Interviewer: The target is a DUF4294 domain-containing protein from Flavobacteriales: MTTKKTLSVFLLILSFNLYLSQEVVIKDDKVLLDGKQILKSEKINMAQYSFYTMKDDEEILMYRYMDNETPKYQDDDYYVLNFITEKIKIESTDFTKILNFMNSRKGMEKLIKWLLKERVITNEGELNPERVQIFKDKYDENITERTLR

The starting design is a 68-residue minibinder: QPEEGLSLKERRALRRRQRAAEAKTPEDRLLYSDENGKSDEPVFVRMARIYMREHGLSPAELLAIILQ

This is the structural model for those sequences.
């Protein structure tokens, strides 16, 4: 009885996780969620990507890596997520959310997956203003406005 | 002002320049400028260092991963 209940719970948890899995692919300047395009992307340079709505080509999100160093302070680099239409920025040093060393496009897939998980971006490619503010409250490190040490 | 005759990429670049011109704070001016920090070290090298730190890798271990 207990072993059968344990197996059943495991299968339900596994099934639930498989059901909630979302695949994000960036290809040919298109952001695809489970094969459906929800946004347009643009690699502006090695440090910067922007994301645009399907309807009006409106820029809603900009990612930019910020080099904050002299050689002496090499660990102070950060990135900015600028939610342009919401006029909200977040600054972070947690590169585990966005970094793919060999492929910045794959790093941007991680970024979009993260924002979908946080419900900042809807499955239709729209920003959720309430979730953008919650996301800022949760993740913003306020690096450029921090007081002296 | 008129965006007639501009490609999609050109229209986006125009809008970015306009946003940069309207930047009111030093932080926004830095964010929208072509000047990214103070280091002349390439972005790729800096990202590699961050990657090694976050995964506990030595430079030799990273090189081995690259050469696979």
């Amino acid at each position: 009885m207990t072993t059968k209940k344990t197996l059943s719970v495991f299968l339900l948890i596994l099934s639930f996780n498989l059901y909630l899995s979302q695949e994000v692919v960036i290809k040919d300047d298109k952001v695809l969620l489970d094969g459906k395009q929800i946004l347009k992307s643009e690699k502006i340079n090695m440090a910067q990507y922007s994301f645009y709505t399907m309807k009006d080509d409106e820029e809603i999100l900009m990612y930019r890596y910020m080099d904050n160093e002299t050689p002496k302070y090499q660990d102070d680099d950060y990135y900015v997520l600028n939610f342009i239409t919401e006029k909200i920025k977040i600054e972070s040093t947690d590169f585990t959310k966005i970094l793919n060393f060999m492929n910045s496009r794959k790093g941007m897939e991680k970024l979009i997956k993260w924002l979908l998980k946080e419900r900042v971006i809807t499955n239709e490619g729209e920003l959720n203003p309430e979730r953008v503010q919650i996301f800022k409250d949760k993740y913003d490190e306020n690096i450029t406005e921090r007081t002296l040490r | 002002q008129p965006e007639e005759g501009l490609s999609l990429k050109e229209r986006r670049a125009l809008r970015r320049r306009q946003r940069a011109a309207e930047a009111k704070t030093p932080e926004d001016r830095l964010l929208y400028s072509d000047e990214n920090g103070k280091s002349d070290e390439p972005v790729f090298v800096r990202m590699a260092r961050i990657y090694m730190r976050e995964h506990g890798l030595s430079p030799a271990e990273l090189l081995a991963i690259i050469l696979q």

Where does it sit?

Designer: Its first helix faces the target's acidic E42, D57 and E59. Its second lies against target strands around M62, R64 and N82. Its third runs past target Y65, D67 and D77 toward the loop from L99 to M102, which its fourth also meets. The structures and binding outcomes here are all computed predictions, not measurements.

Interviewer: The first variant combines the swaps R12N, D28T, G37A and V43Q. Binder R12 pairs with target E42 and D57, D28 with target K89, G37 grazes target D67, and V43 rests on target Y65. Weaker or stronger?

Designer: Weaker, by prediction. The salt bridges at 12 and 28 vanish and the pose shifts, with Q43 hydrogen bonding to the target's N100 backbone. Lost charge pairing may explain it, but no swap is isolated.

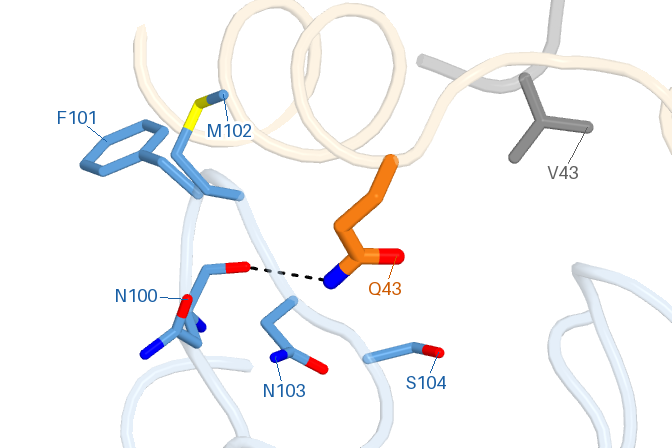
V43Q near target N100 to S104, with the old binder laid onto the new pose, the old side chain gray, the new orange and target residues blue. Throughout, dashed lines are the polar contacts of just the one model drawn; the discussion ignores those that don't recur across predictions.

Interviewer: Binder R46 hydrogen bonds to target Y65 and forms salt bridges with D67 and D77. Does binding rise after R46K?

Designer: No, it is predicted to fall. Lysine keeps the charge but finds no lasting contact, suggesting that this spot needs arginine's reach and broad hydrogen-bonding tip.

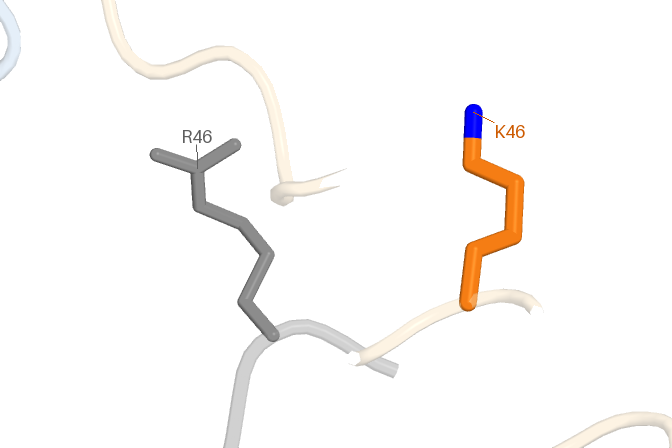
R46K, with the old binder laid onto the new pose and no target residue close enough to draw.

Interviewer: Binder A48 touches target F101. What happens to affinity with A48V?

Designer: Predicted affinity falls. Valine still meets F101, but binder R46 loses its packing against target D67, and I50 against target L99. The branched side chain may nudge the third helix out of place.

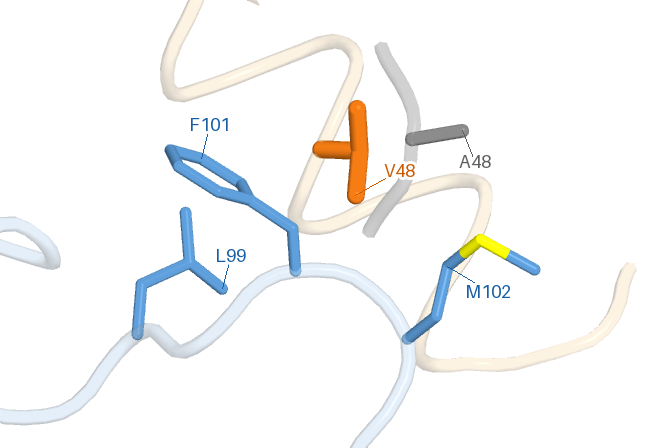
A48V beside target L99, F101 and M102.

Interviewer: Back to binder R46, with its target partners Y65, D67 and D77. What if we go with R46E?

Designer: Modelled binding gets weaker. Glutamate touches Y65 but puts a negative charge near D77, probably replacing attraction with repulsion.

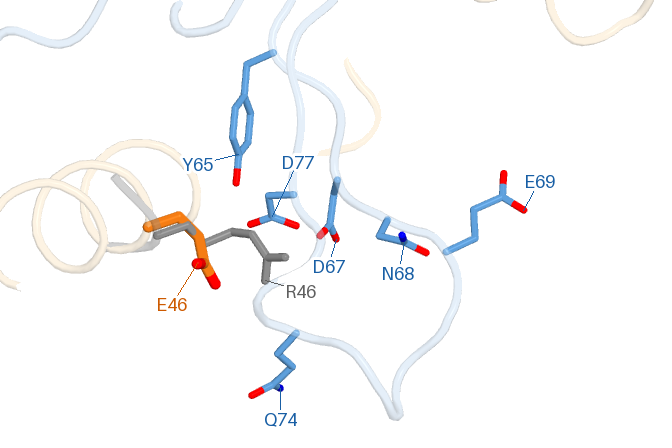
R46E among target Y65, D67 and D77.

Interviewer: Binder Y51 lies against target L99 and F101. Is the Y51E variant a stronger binder than the best design so far, or a weaker one?

Designer: A stronger one in the predictions, so Y51E carries forward. Glutamate keeps those contacts, adds target M102, and hydrogen bonds to the backbone of N100, F101 and M102. Its carboxylate probably accepts bonds from the loop's amide groups, which would explain how an acid suits such greasy surroundings.

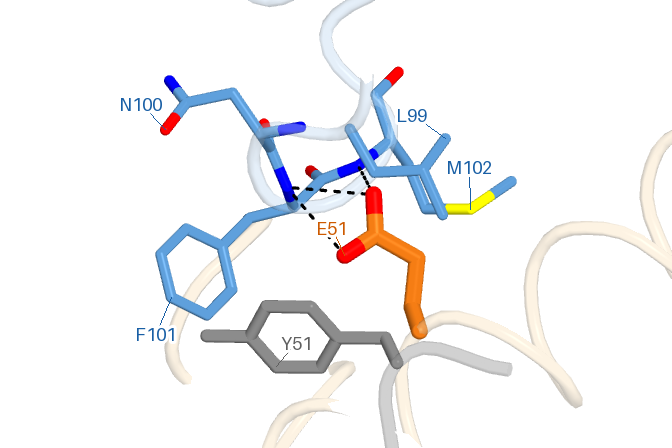
Y51E at the target loop from L99 to M102.

Interviewer: Binder N36 now only brushes target R64, Y65 and D67. Weaker or stronger with N36S?

Designer: Neither, by prediction, and the variant is set aside. Serine skims R64 and D67, so one marginal contact seems to replace another.

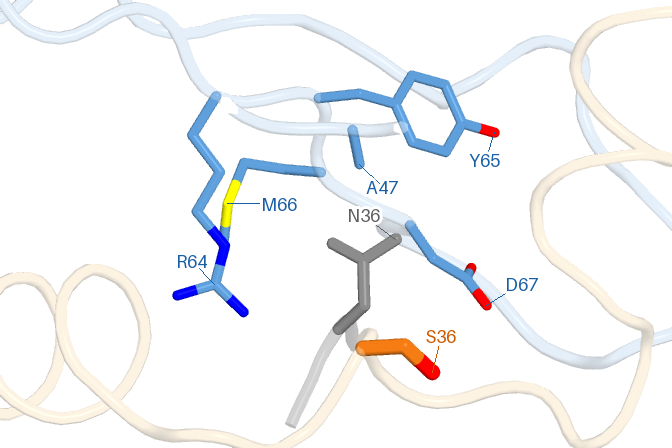
N36S near target A47, R64, Y65 and D67.

Interviewer: Next come E27R, N36S, P42E and E54I together. Binder E27 touches target T144, N36 is still marginal, P42 has no stable partner, and E54 grazes target F95 and T96. Does binding rise?

Designer: Yes, predicted binding rises, and all four carry forward. R27 forms a salt bridge with target E91, despite nearby K89, while I54 settles against target F95 and T96. Binder S36 and E42 make little or no contact. The new charge pair and hydrophobic packing are plausible causes, though their shares are unknown.

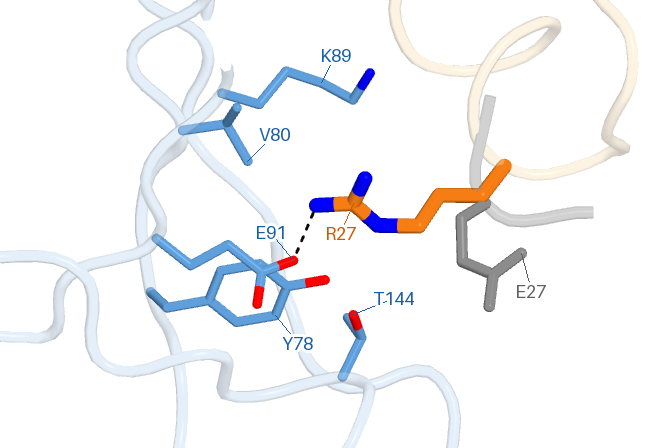
E27R near target K89, E91 and T144.

Interviewer: Take R12V, R46K, I50M and E51D. Binder R12 pairs with target E42 and D57, R46 with target D77, I50 touches target F95 and L99, and E51 holds the loop backbone. What happens to affinity?

Designer: Computed affinity falls sharply. V12 loses the salt bridges, K46 pairs with target D67 instead of D77, and the shorter D51 misses the target's N100 backbone. M50 keeps the same partners. Several polar losses probably add up.

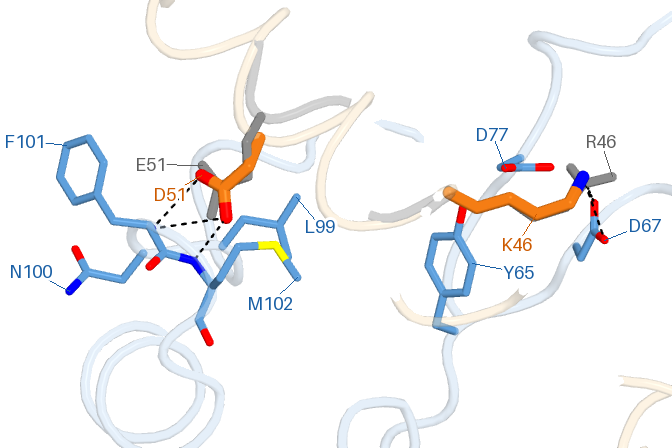
E51D and R46K with target Y65, D67, D77 and L99 to M102.

Interviewer: Binder R19 pairs with target E59, R27 with target E91 and R46 with target D77, while E51 bonds to the loop. What if we go with R19Q, R27A, R46Y and E51A?

Designer: Binding is predicted to get much weaker. Those salt bridges and backbone bonds disappear, leaving Y46 against target Y65 and A51 against target F101. The remaining packing apparently cannot compensate, though the blame cannot be divided.

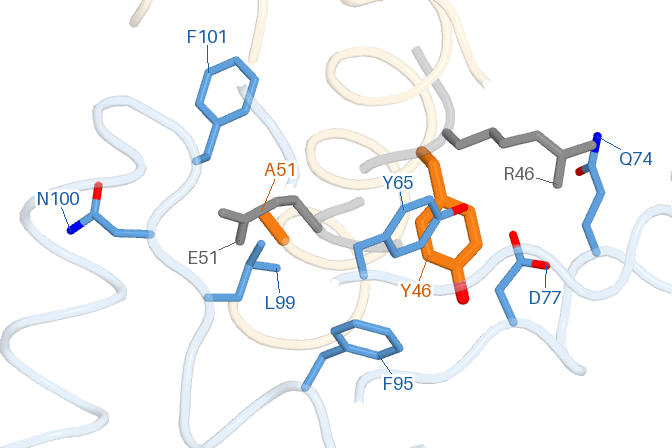
R46Y and E51A with target Y65, D77 and F101.

Interviewer: Binder A23 sits in a loop without a regular target partner. Does A23M make a stronger binder or a weaker one?

Designer: A stronger one, as modelled, and it is kept. Methionine has no regular partner either. Elsewhere, binder R16 gains a salt bridge to target E59 and contact with M62, while E51 loses its bond to target N100. Any effect may be indirect; the contacts don't explain it.

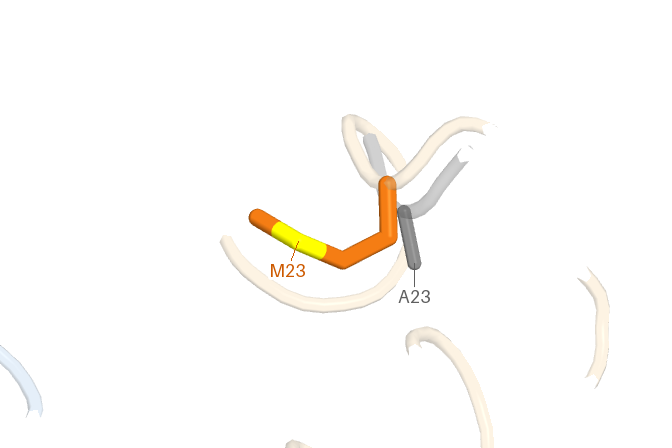
A23M, with no target residue near enough to show.

Interviewer: Binder K38, also in a loop, forms salt bridges with target D67 and E69. Weaker or stronger with K38L?

Designer: Neither, in the predictions, so lysine stays. Leucine lies against target Y65 and D67, and binder R49 picks up target D75, perhaps offsetting the lost charge pairs.

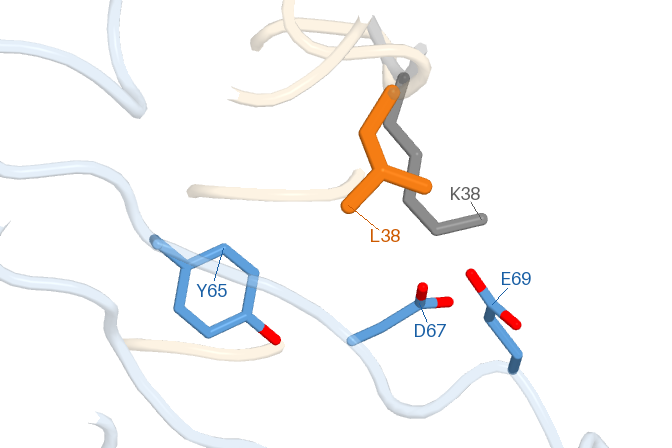
K38L beside target Y65, D67 and E69.

Interviewer: Now R19H, D28Q, D40T and H55R. Binder R19 pairs with target E59, D28 with target K89, D40 bonds to the target's M46 backbone, and H55 touches target F101. Does binding rise?

Designer: No, predicted binding falls steeply. H19 retains only target I84, T40 touches M46 without the hydrogen bond, and Q28 and R55 make no lasting contact. The cost may be spread across the interface.

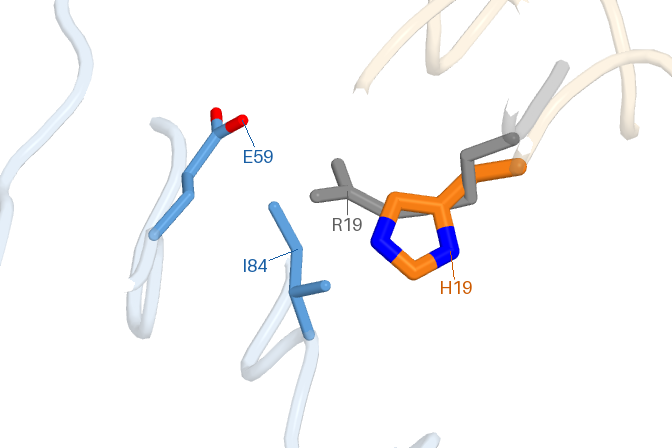
R19H beside target E59 and I84.

Interviewer: Consider D28E, E35D, R46H and E51R. Binder D28 pairs with target K89, E35 has a backbone hydrogen bond with target R64, R46 pairs with target D67 and D77, and E51 bonds to target F101 and M102. What happens to affinity?

Designer: Expected affinity falls. D35 keeps its bond, but E28 and H46 lose the salt bridges, and R51 bonds to the target's N100 backbone instead. Even the charge-preserving D28E drops its partner, hinting that length matters, although its own cost is unknown.

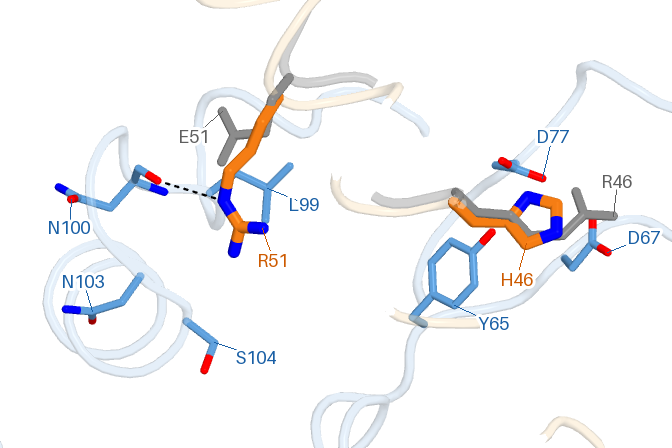
E51R and R46H with target Y65, D67, D77, L99 and N100.

Interviewer: Binder R16 pairs with target E42 and E59, R19 with target E59, E35 bonds with target R64, and L57 touches target F101. What if we go with R16K, R19K, E35Q and L57R?

Designer: Modelled binding gets far weaker. K16 keeps target E59 and bonds to S50 and Y52, but loses E42. K19 loses its salt bridge, Q35 its backbone bond, and R57 its hold on F101. Lysine again seems a poor substitute for arginine, though the other swaps may contribute.

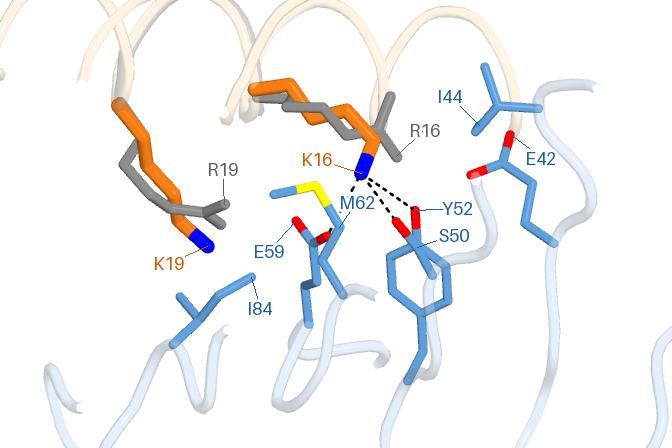
R16K and R19K with target E42, S50, Y52, E59 and I84.

Interviewer: Binder L67, in the fourth helix, has no consistent target contact. Is the L67Q variant stronger or weaker?

Designer: Neither; it is predicted to bind equivalently and is not kept. Glutamine also stays clear of the target, which probably explains the tolerance.

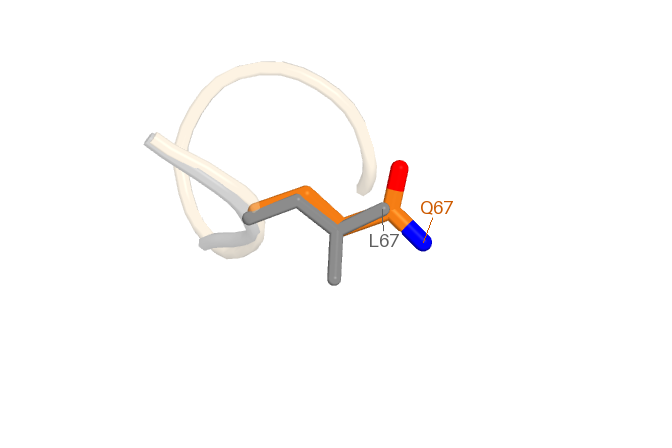
L67Q, with no target residue within drawing range.

Interviewer: Binder K24 is a loop residue with no settled target partner. Weaker or stronger with K24E?

Designer: Neither, as computed, so K24 remains. Glutamate finds no partner either, and the reversed charge is probably too remote to matter.

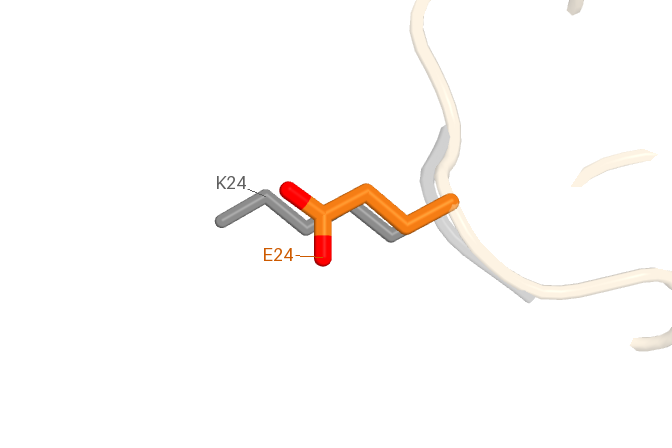
K24E, with no target residue close enough to appear.

Interviewer: Binder G37 now makes no persistent target contact. Does binding rise after G37P?

Designer: No, predicted binding stays flat, and glycine stays. Proline adds no contact, and binder D34 loses a backbone bond with target N45. The binder's loop seems to tolerate the stiffening.

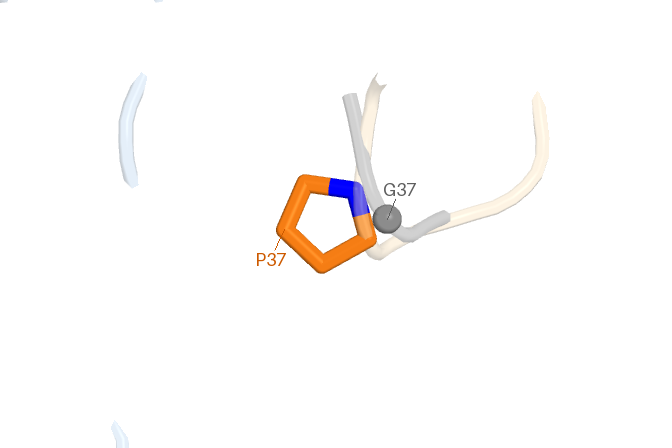
G37P, with no target residue near enough to draw.

Interviewer: Binder P2 lies near the chain's start, off the interface. What happens to affinity with P2S?

Designer: Predicted affinity holds steady, presumably because serine doesn't engage the target either. The swap is left out.

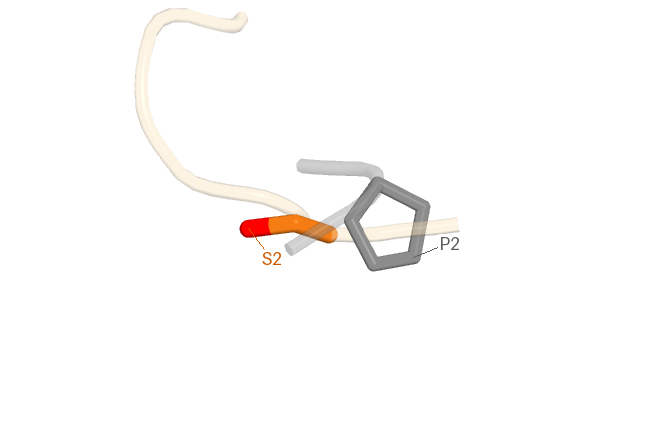
P2S, with no target residue in range.

Interviewer: Which design comes out best overall?

Designer: The one carrying A23M, E27R, N36S, P42E, Y51E and E54I. It is predicted to bind far better than the start, with a confidently modelled interface: QPEEGLSLKERRALRRRQRAAEMKTPRDRLLYSDESGKSDEEVFVRMARIEMRIHGLSPAELLAIILQ

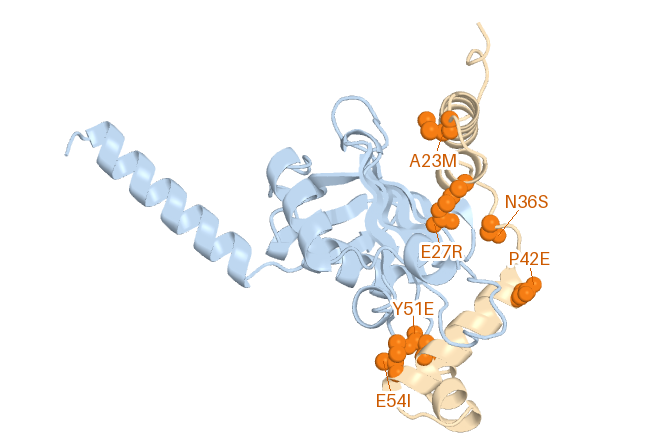
The final complex, with the target pale blue, the binder pale orange and side chains that differ from the start as orange spheres.

Interviewer: So what does this target want from a binder?

Designer: The predictions favor arginines at binder positions 12, 16 and 19, facing target E42, D57 and E59, and at 46, facing target D67 and D77. They favor glutamate at 51 for the backbone of the target's F101 and M102, with small alanine at 48. Single swaps support the choices at 46, 48 and 51, and the unexplained methionine at 23.

The first helix's arginines have support only from combined swaps, as do binder R27 and D28 opposite target E91 and K89, and hydrophobic I54 against target F95. The predictions argue against lysine or glutamate at 46, valine's extra bulk at 48, and stripping several salt bridges at once.